# Fitting an antibody to a charged and nonpolar site on a DUF1893 protein

A protein surface that sets acidic side chains beside leucines and an aromatic ring poses two chemical problems at once. Carboxylates need charged or hydrogen-bonding partners to make up for the water they give up, while hydrocarbon needs a close nonpolar fit. Here the site is largely helical and belongs to a DUF1893 domain-containing protein from Entotheonella. The binder is an antibody Fv with a heavy chain (HC) and a light chain (LC). All structures and effects on binding come from computation, and none from experiment.

Target sequence: MNESTLTMLRDGVPIFTSYGNWLHPLFELEDYLAEHPVQPEHLVLQDKIIGKAAALLINRLEFRTVKVGILSRPGEVVLKSHGIDYTYGQIVTWQDTYRKLALNYDRLPEIRKGGHV

Starting antibody: VH: EVQLQESGPSLVKPSQTLSLTCSVTGDSNTSRYRSWIRKFPGNKLEYMGYIKYSHSTRYHPSLKSRISITRDTSKNQYYLQLNSVTTEDTATYYCARPRKGYWGQGTSVTVSS VL: DIVLTQSPATLSVTPGDSVSLSCRASQSILGALHWYQQKSHESPRLLIKYAGSSLSGIPSRFSGSGSGTDFTLSINSVETEDFGMYFCQQTMGKPWTFGGGTKLEIK

Predicted structure:
Amino acid sequence: MNESTLTMLRDGVPIFTSYGNWLHPLFELEDYLAEHPVQPEHLVLQDKIIGKAAALLINRLEFRTVKVGILSRPGEVVLKSHGIDYTYGQIVTWQDTYRKLALNYDRLPEIRKGGHV
Amino acid sequence: EVQLQESGPSLVKPSQTLSLTCSVTGDSNTSRYRSWIRKFPGNKLEYMGYIKYSHSTRYHPSLKSRISITRDTSKNQYYLQLNSVTTEDTATYYCARPRKGYWGQGTSVTVSS
Amino acid sequence: DIVLTQSPATLSVTPGDSVSLSCRASQSILGALHWYQQKSHESPRLLIKYAGSSLSGIPSRFSGSGSGTDFTLSINSVETEDFGMYFCQQTMGKPWTFGGGTKLEIK
């Protein structure tokens, strides 16, 4: 039961949980949101690690509140620039101790906000 | 199981409005996005747009001035209107939720005098 | 618009060959790329979503890879039922777009 990488909460109660790595939990969450009548702007997203790519996807999914374990500085820039409320356990530079896909994607070009269909 | 079925005319004259219906069975209409996609002669696919449960829509920019997607939740149906058609709108039209793997059989529409 | 360029346009192979189909995006789409197969007289069939996620009911000979701008669909040991059109689709940026397709045909 440890190793959850992403959880979406309604009033403190998990309603979606993923154990996938890198960006896959956010893609799984996108599929979940397409199937369920939930409004991400009223929910809390808890994510173990957020880099730039993950932060861009989180904004694309219209989340407004995020709790992060480990946040990269490029990820923080994205969250701040889109007005997303966030808390974190630690902040790291892009090249600190993590090489997970989400942090490795921090150097990708800026991605325009996408839609869901 | 989940079934989507397109219905409407197979022949439309230029300058008229193309109207298609997608009938949905086995899939809840209340919480799901509904899409229209078309395939032109020559196998080019175009994502035309979608409608959300909230009736909010999003359209391909090239179609925005002439397309309307609407839904009727009580009938489990959703609709495509494409105004002012030309021969370049000749295509097979699909209603779909493509990333769930749900596609209608497609309906062939020819725009011709 | 994000343009997806598929290559080659046509791929002629003998059953049993292994092949790779390319899809290249004009800008990064991270992993928001999906692969479809369409055989003659059929609706498109979803093969792979999110670059490499396998789907129930899809033969294991189909696999996807790539991220960013360069993506590949691989078919190990092509079978006769695999001939047809293959399309990639991106869902990262609006409007969502499809590639021009690759036709897989018998040599």

Numbering runs sequentially along each chain. Antibody residues carry HC or LC, and unprefixed residues belong to the target.

In the starting model, HC R32, HC R97 and HC K100 form salt bridges with E35. HC R99 pairs with E30 and D31, and LC K49 with D31. LC Y50 lies against F27 and hydrogen-bonds to E30 and D31, while LC L30 and LC M92 meet the nonpolar patch around L57. Each candidate is made from the best design so far, called the working design, and compared with it.

## 1. Mutations in CDR-H1, CDR-H3 and CDR-L1

The combination of HC S31D, HC R97T and LC L30S is likely to be detrimental to binding, relative to the working design. Originally HC S31 rests on P37, HC R97 pairs with E35, and LC L30 packs against L23, A53, L57 and Y105. The candidate has no reliable bound model, so its contacts are unknown. Losing positive charge near an acid and shrinking a nonpolar contact could both contribute.

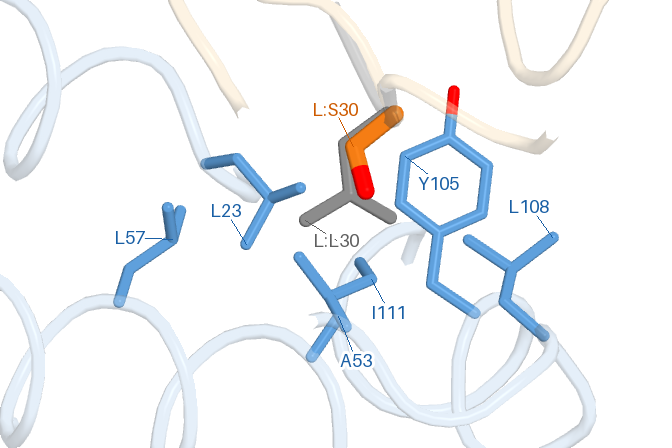
LC L30S, overlaid on the earlier pose near L23, A53, L57 and Y105, with the old side chain gray, the new one orange and target residues blue. Throughout, dashed lines are the polar contacts of just the one model drawn; the description keeps to bonds found in a majority of the models.

## 2. A mutation in CDR-L1

In comparison to the working design, the binder carrying LC G31N shows a predicted loss of affinity. The glycine only grazes F27, and the mutant cannot be placed with confidence. No new contact is available to explain the result, though a polar amide may be a poor neighbor for this aromatic ring.

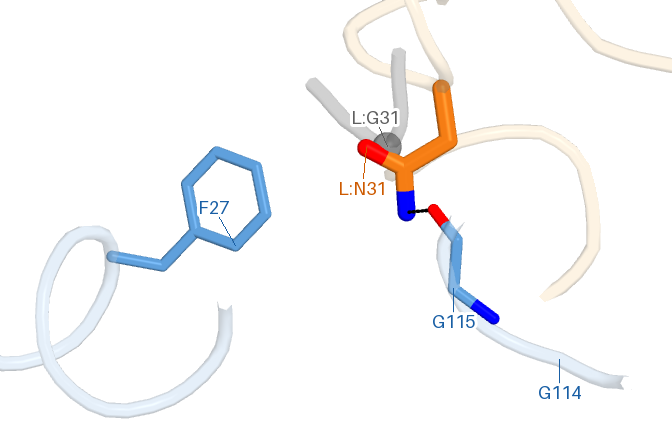
LC G31N with target residues F27, G114 and G115.

## 3. Mutations in CDR-H1, CDR-L1 and CDR-L3

With HC R32K, LC L30V and LC T91W, predicted binding is diminished. Lysine keeps the charge with which HC R32 meets E35, but valine shortens the reach of LC L30. Tryptophan adds bulk where LC T91 makes a backbone hydrogen bond to R60. No dependable pose emerges, and the three effects cannot be separated.

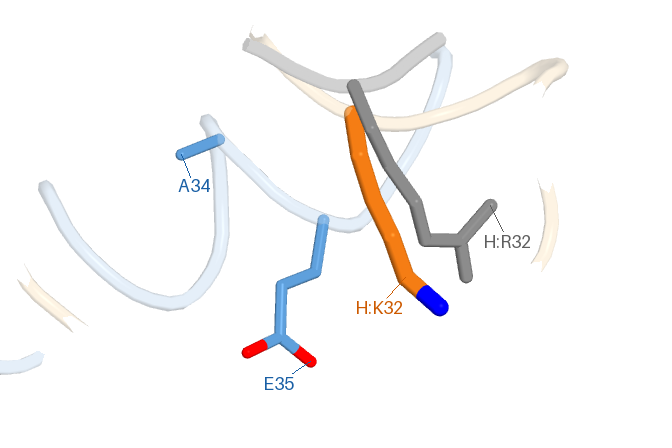
HC R32K beside target residues A34 and E35.

## 4. Mutations in CDR-H1 and CDR-L1

The mutations HC S31A, HC Y33S and LC G31D are expected to compromise affinity. The original contacts are modest: HC S31 sits on P37, HC Y33 brushes A34, and LC G31 brushes F27. The bound arrangement becomes uncertain. Aspartate, like asparagine before it, brings a short polar group toward F27, although the HC mutations may also matter.

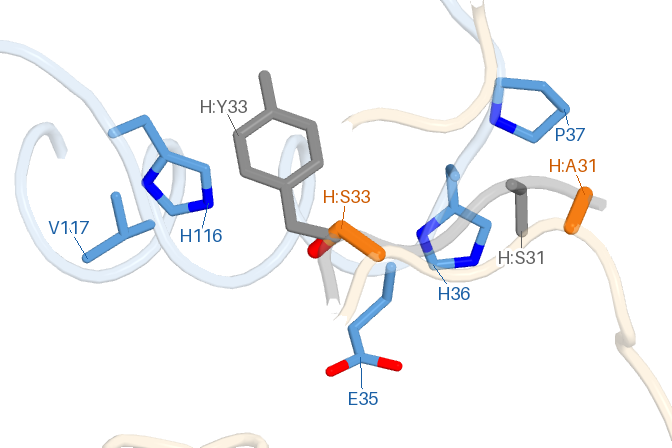
HC S31A and HC Y33S, overlaid on the earlier pose near E35, H36 and P37.

## 5. Mutations across the LC loops

Together, LC L30Q, LC Y50P and LC M92D are likely to be detrimental to binding. All three original residues pack on the target: LC L30 around L23 and L57, LC Y50 on F27 and D31, and LC M92 on L57 and R60. The candidate yields no trustworthy pose. It plausibly suffers from offering polar groups to leucines while giving up the tyrosine's ring and hydroxyl.

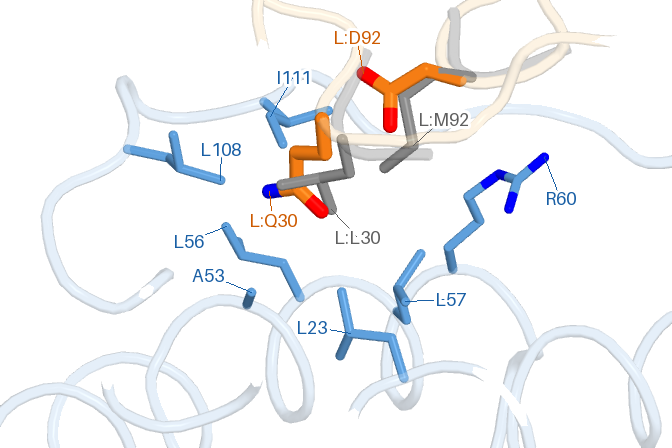
LC L30Q and LC M92D, overlaid on the earlier pose near L23, L57 and R60.

## 6. Mutations in CDR-H2 and CDR-L1

The binder carrying HC Y50E, LC S28T and LC L30S shows a computed loss of affinity against the working design. Neither HC Y50 nor LC S28 has a steady target contact, and the mutant's placement is unresolved. Suspicion falls on removing the leucine from the nonpolar patch, as in candidate 1, but the other mutations could act indirectly.

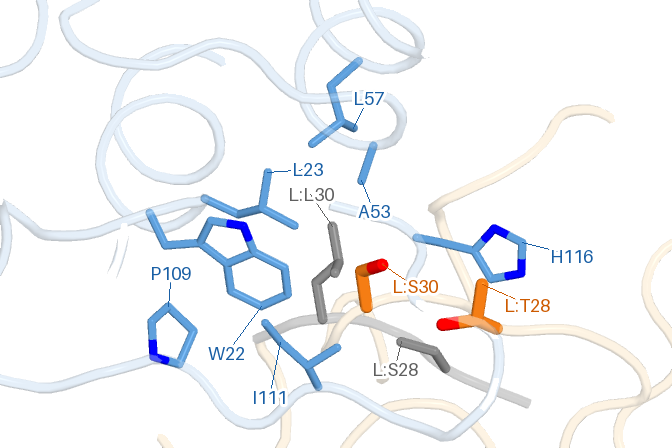
LC L30S and LC S28T with target residues including W22, L23, L57 and P109.

## 7. Mutations in CDR-H2, CDR-L2 and CDR-L3

For the mutant with HC Y50F, LC Y50F and LC M92P, modelled binding is diminished. HC Y50 makes no lasting contact, whereas LC Y50 uses its hydroxyl near E30 and D31, and phenylalanine lacks that group. Proline replaces the flexible methionine lying on L57 and R60. Either LC mutation could be costly, but no convincing pose is available to check.

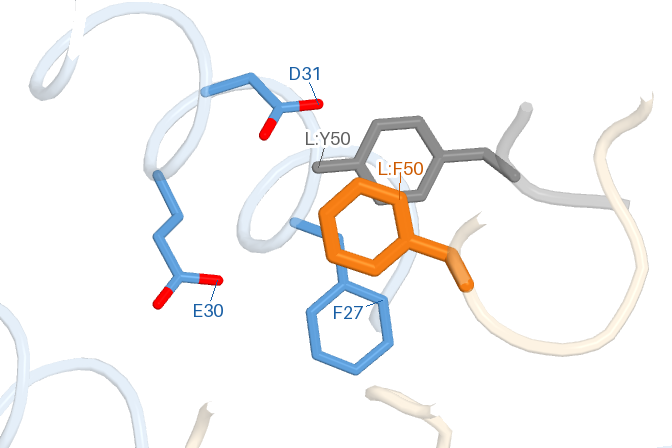
LC Y50F beside target residues F27, E30 and D31.

## 8. Mutations in CDR-H2, CDR-L1 and the LC framework

The mutations HC Y50N, LC L30I and LC K49H are predicted to compromise affinity, and the complex is again poorly defined. HC Y50 is outside the steady interface, and isoleucine keeps LC position 30 nonpolar. Histidine is shorter than lysine and mostly uncharged at neutral pH, so it may fail to replace the salt bridge to D31. None of these mutations is kept, and the starting antibody remains the working design.

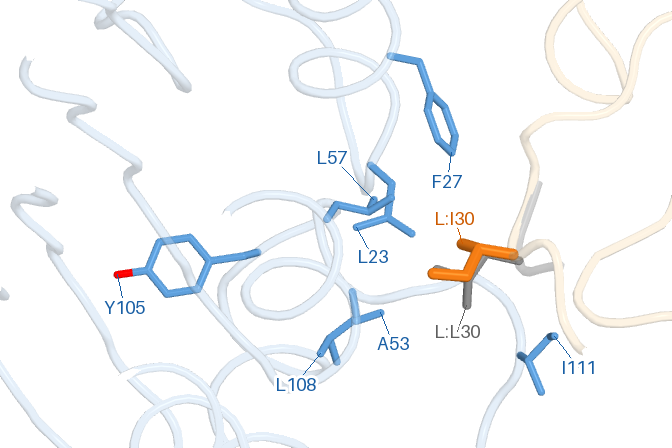
LC L30I among target residues including L23, F27, A53 and L57.

## 9. Mutations in CDR-H1 and CDR-L1

The combination of HC R32H, LC L30I and LC G31M is likely to be beneficial for binding, and all three mutations enter the working design. The pose shifts. HC H32 gives up the arginine's salt bridge to E35 and forms a backbone-to-backbone hydrogen bond with A34. LC I30 retains L23 and L57 but exchanges A53 and Y105 for F27 and I111. Where glycine hardly reached F27, LC M31 packs against W22, H24 and F27.

A flexible, nonpolar methionine plausibly suits these rings better than asparagine or aspartate, though no mutation here is isolated. LC L30I also appears in candidate 8, a reminder that a group's result cannot be assigned to each member.

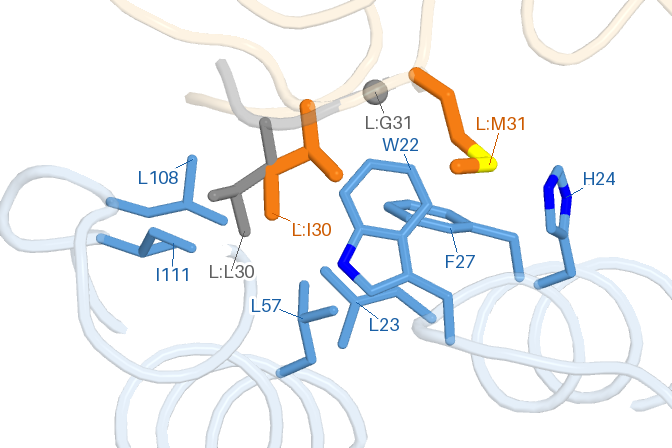
LC L30I and LC G31M with target residues including W22, L23, H24, F27 and L57.

## 10. Mutations in CDR-H3, CDR-L1 and CDR-L3

Compared with the working design, the binder carrying HC R99E, LC S28M and LC M92A shows a large predicted loss of affinity and has no reliable pose. Beforehand, HC R99 only skims E30, D31 and A34, and LC S28 rests on P109. LC M92 packs on F27, L57, R60 and I111, with a backbone hydrogen bond to R60. Alanine would remove much of that packing, and glutamate could be repelled by the nearby acids.

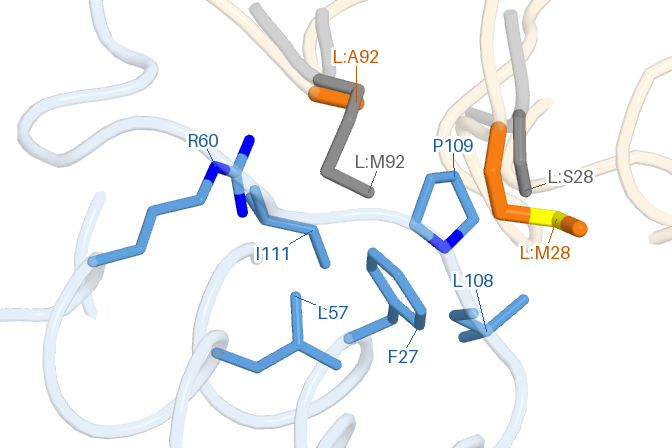
LC M92A and LC S28M, overlaid on the earlier pose near F27, L57, R60 and P109.

## 11. Mutations in CDR-H2 and CDR-L3

With HC R58W, LC K94Q and LC W96R, predicted binding is diminished. All three original residues touch V117, and LC K94 also lies along G114, G115 and H116. In the shifted pose, HC W58 and LC Q94 have no steady contacts, while LC R96 brings positive charge close to R60. LC A32 gains packing on F27, but LC I30 loses L57 and LC M92 loses its packing on R60. Repulsion and lost packing are both plausible causes.

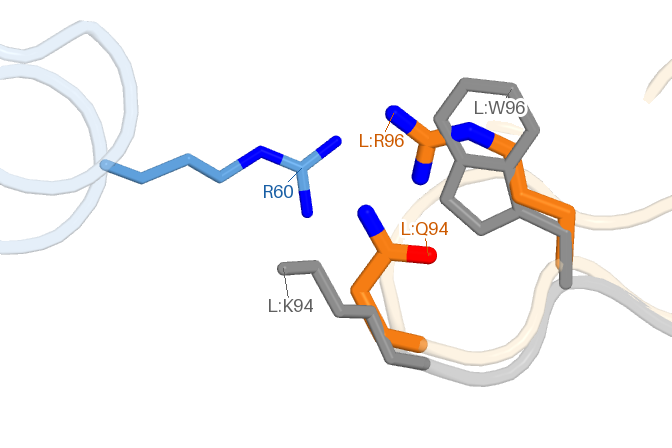
LC K94Q and LC W96R near R60, with the old binder overlaid on the new pose.

## 12. A mutation in the LC framework

The LC K49Y mutation is predicted to compromise affinity severely. The lysine forms a salt bridge with D31, and with tyrosine there the antibody has no credible placement. This single mutation suggests that a framework residue can matter greatly, through the loss of its charge, the bulk of its replacement, or both.

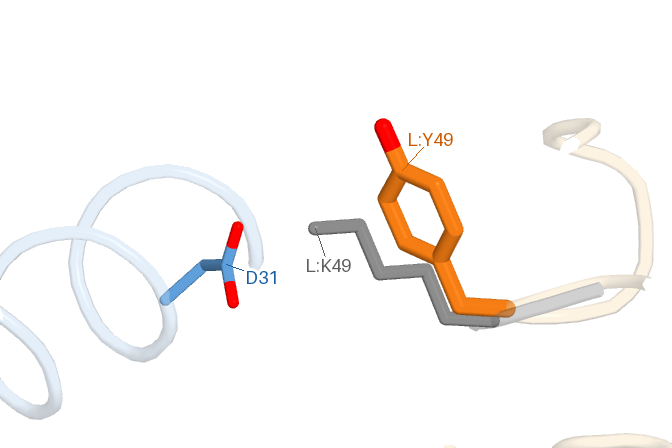
LC K49Y, overlaid on the earlier pose beside D31.

## 13. A mutation in CDR-L2

LC Y50R is likely to be about neutral for binding, relative to the working design. The tyrosine packs on F27 and D31 and hydrogen-bonds to E30. Arginine keeps the F27 packing and forms a salt bridge with D31, but the E30 hydrogen bond and the bridge from LC K49 disappear. D31 seems merely to change partners, and the tyrosine stays.

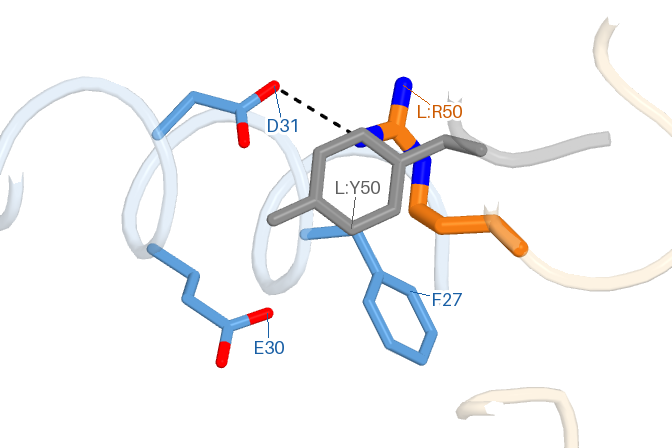
LC Y50R with target residues F27, E30 and D31.

## 14. A mutation in CDR-H3

The binder carrying HC R99P shows a predicted gain in affinity and becomes the working design. The arginine has only glancing contact with E30, D31 and A34, whereas proline packs on A34. As the pose shifts, HC K52 gains a salt bridge with E62 and LC I30 reaches L56, although LC M92 loses its backbone hydrogen bond to R60. Proline's compact ring may suit the small alanine, and it may also stiffen the loop.

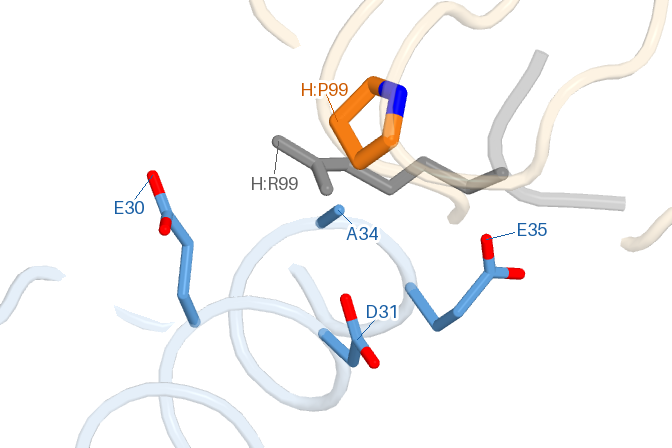
HC R99P beside target residues E30, D31, A34 and E35.

## 15. Mutations in CDR-H2, CDR-H3 and the LC framework

For the mutant with HC Y53F, HC R97G and LC K49R, computed binding is diminished. HC F53 extends the tyrosine's packing on P37 to V38, and LC R49 preserves the bridge to D31. Glycine, however, abandons the salt bridge between HC R97 and E35. The pose moves, and both HC H32 and HC P99 lose their hold on A34. The missing arginine is the likeliest cause, though it is not tested alone.

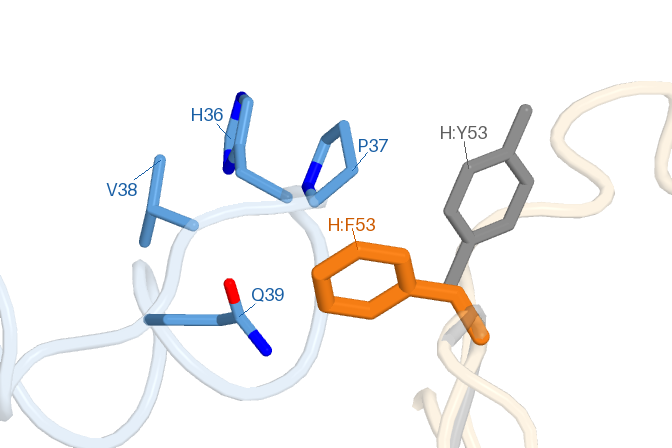
HC Y53F near target residues H36, P37, V38 and Q39.

## 16. Mutations in CDR-H1, CDR-H3 and CDR-L1

The mutations HC S31K, HC K100R and LC A32V are predicted to boost affinity, and all are carried forward. HC K31 packs on P37, where the serine only brushed A34 and E35. HC R100 exchanges the lysine's packing on E35 for a salt bridge with D31. LC V32 turns alanine's faint contact with R60 into packing, presumably using its extra methyl groups.

The shifted pose restores the backbone hydrogen bond from LC M92 to R60. It loses the bridge from HC K52 to E62, along with the packing of HC P99 on A34 and LC Y50 on E30. The gains appear to outweigh these losses, but the credit belongs to the group.

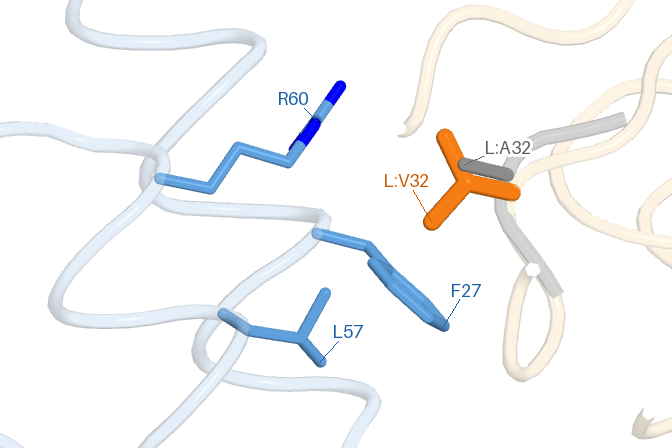
LC A32V with target residues F27, L57 and R60.

## 17. Mutations in CDR-H1, CDR-L1 and CDR-L2

The combination of HC H32Q, LC V32A and LC Y50F is likely to be detrimental to binding, so it is set aside. HC Q32 keeps the histidine's packing on A34 and adds hydrogen bonds to the backbones of A34 and V38. In the altered pose, HC T30 meets P37 and HC K52 pairs with E62 again.

On the other chain, LC A32 barely reaches R60, and LC M92 loses its backbone bond to that residue. LC F50 packs on F27 and E30 but cannot hydrogen-bond to E30. These LC losses may matter more than the new HC contacts.

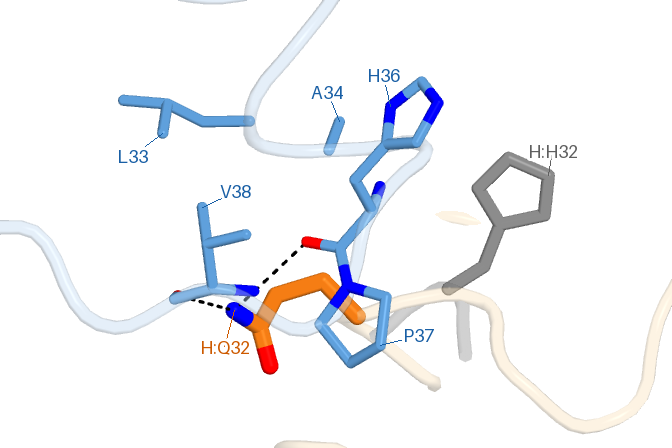
HC H32Q near A34, P37 and V38, with the old binder overlaid on the new pose.

## What this target wants from a binder

The best design is candidate 16, which carries HC S31K, HC R32H, HC R99P, HC K100R, LC L30I, LC G31M and LC A32V. It is predicted to bind far better than the starting antibody, and its interface is modelled with confidence.

Final antibody: VH: EVQLQESGPSLVKPSQTLSLTCSVTGDSNTKHYRSWIRKFPGNKLEYMGYIKYSHSTRYHPSLKSRISITRDTSKNQYYLQLNSVTTEDTATYYCARPPRGYWGQGTSVTVSS VL: DIVLTQSPATLSVTPGDSVSLSCRASQSIIMVLHWYQQKSHESPRLLIKYAGSSLSGIPSRFSGSGSGTDFTLSINSVETEDFGMYFCQQTMGKPWTFGGGTKLEIK

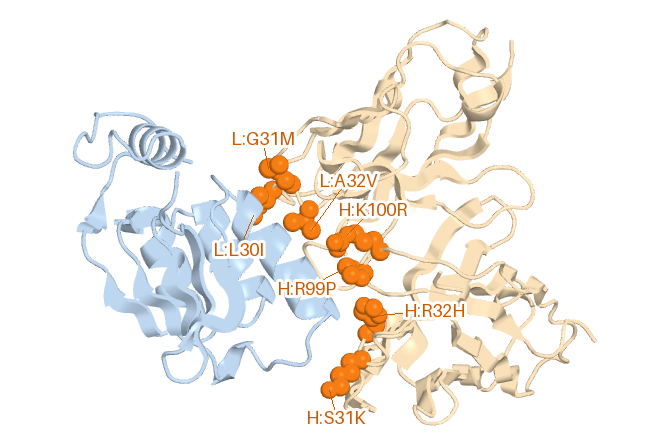
The whole final complex, with the target pale blue, the binder pale orange and the side chains that differ from the start as orange spheres.

The predictions favor well-placed positive charge against the acidic helix: HC R97 for E35, and HC R100 and LC K49 for D31. LC Y50 bridges the two chemistries, with its ring on F27 and its hydroxyl on E30, although arginine does about as well there. Not every basic residue is needed. HC H32 packs on A34 in place of an arginine, and proline is preferred at HC position 99. Nearby, HC N29 hydrogen-bonds to the E35 backbone and HC K31 rests on P37.

Across the rest of the site, the predictions favor nonpolar side chains large enough to make contact. LC I30 covers A53, L56 and L57, LC M31 meets F27, and LC M92 lies on L57 and R60. R60 is also held by packing from LC V32 and by backbone hydrogen bonds from LC T91 and LC M92.

The predictions argue against tyrosine at LC position 49 and asparagine at LC position 31. With less certainty, since these mutations come in groups, they also disfavor removing HC R97, putting small or polar residues at LC positions 30 and 92, dropping the LC Y50 hydroxyl, and placing like charges near the acidic helix or R60.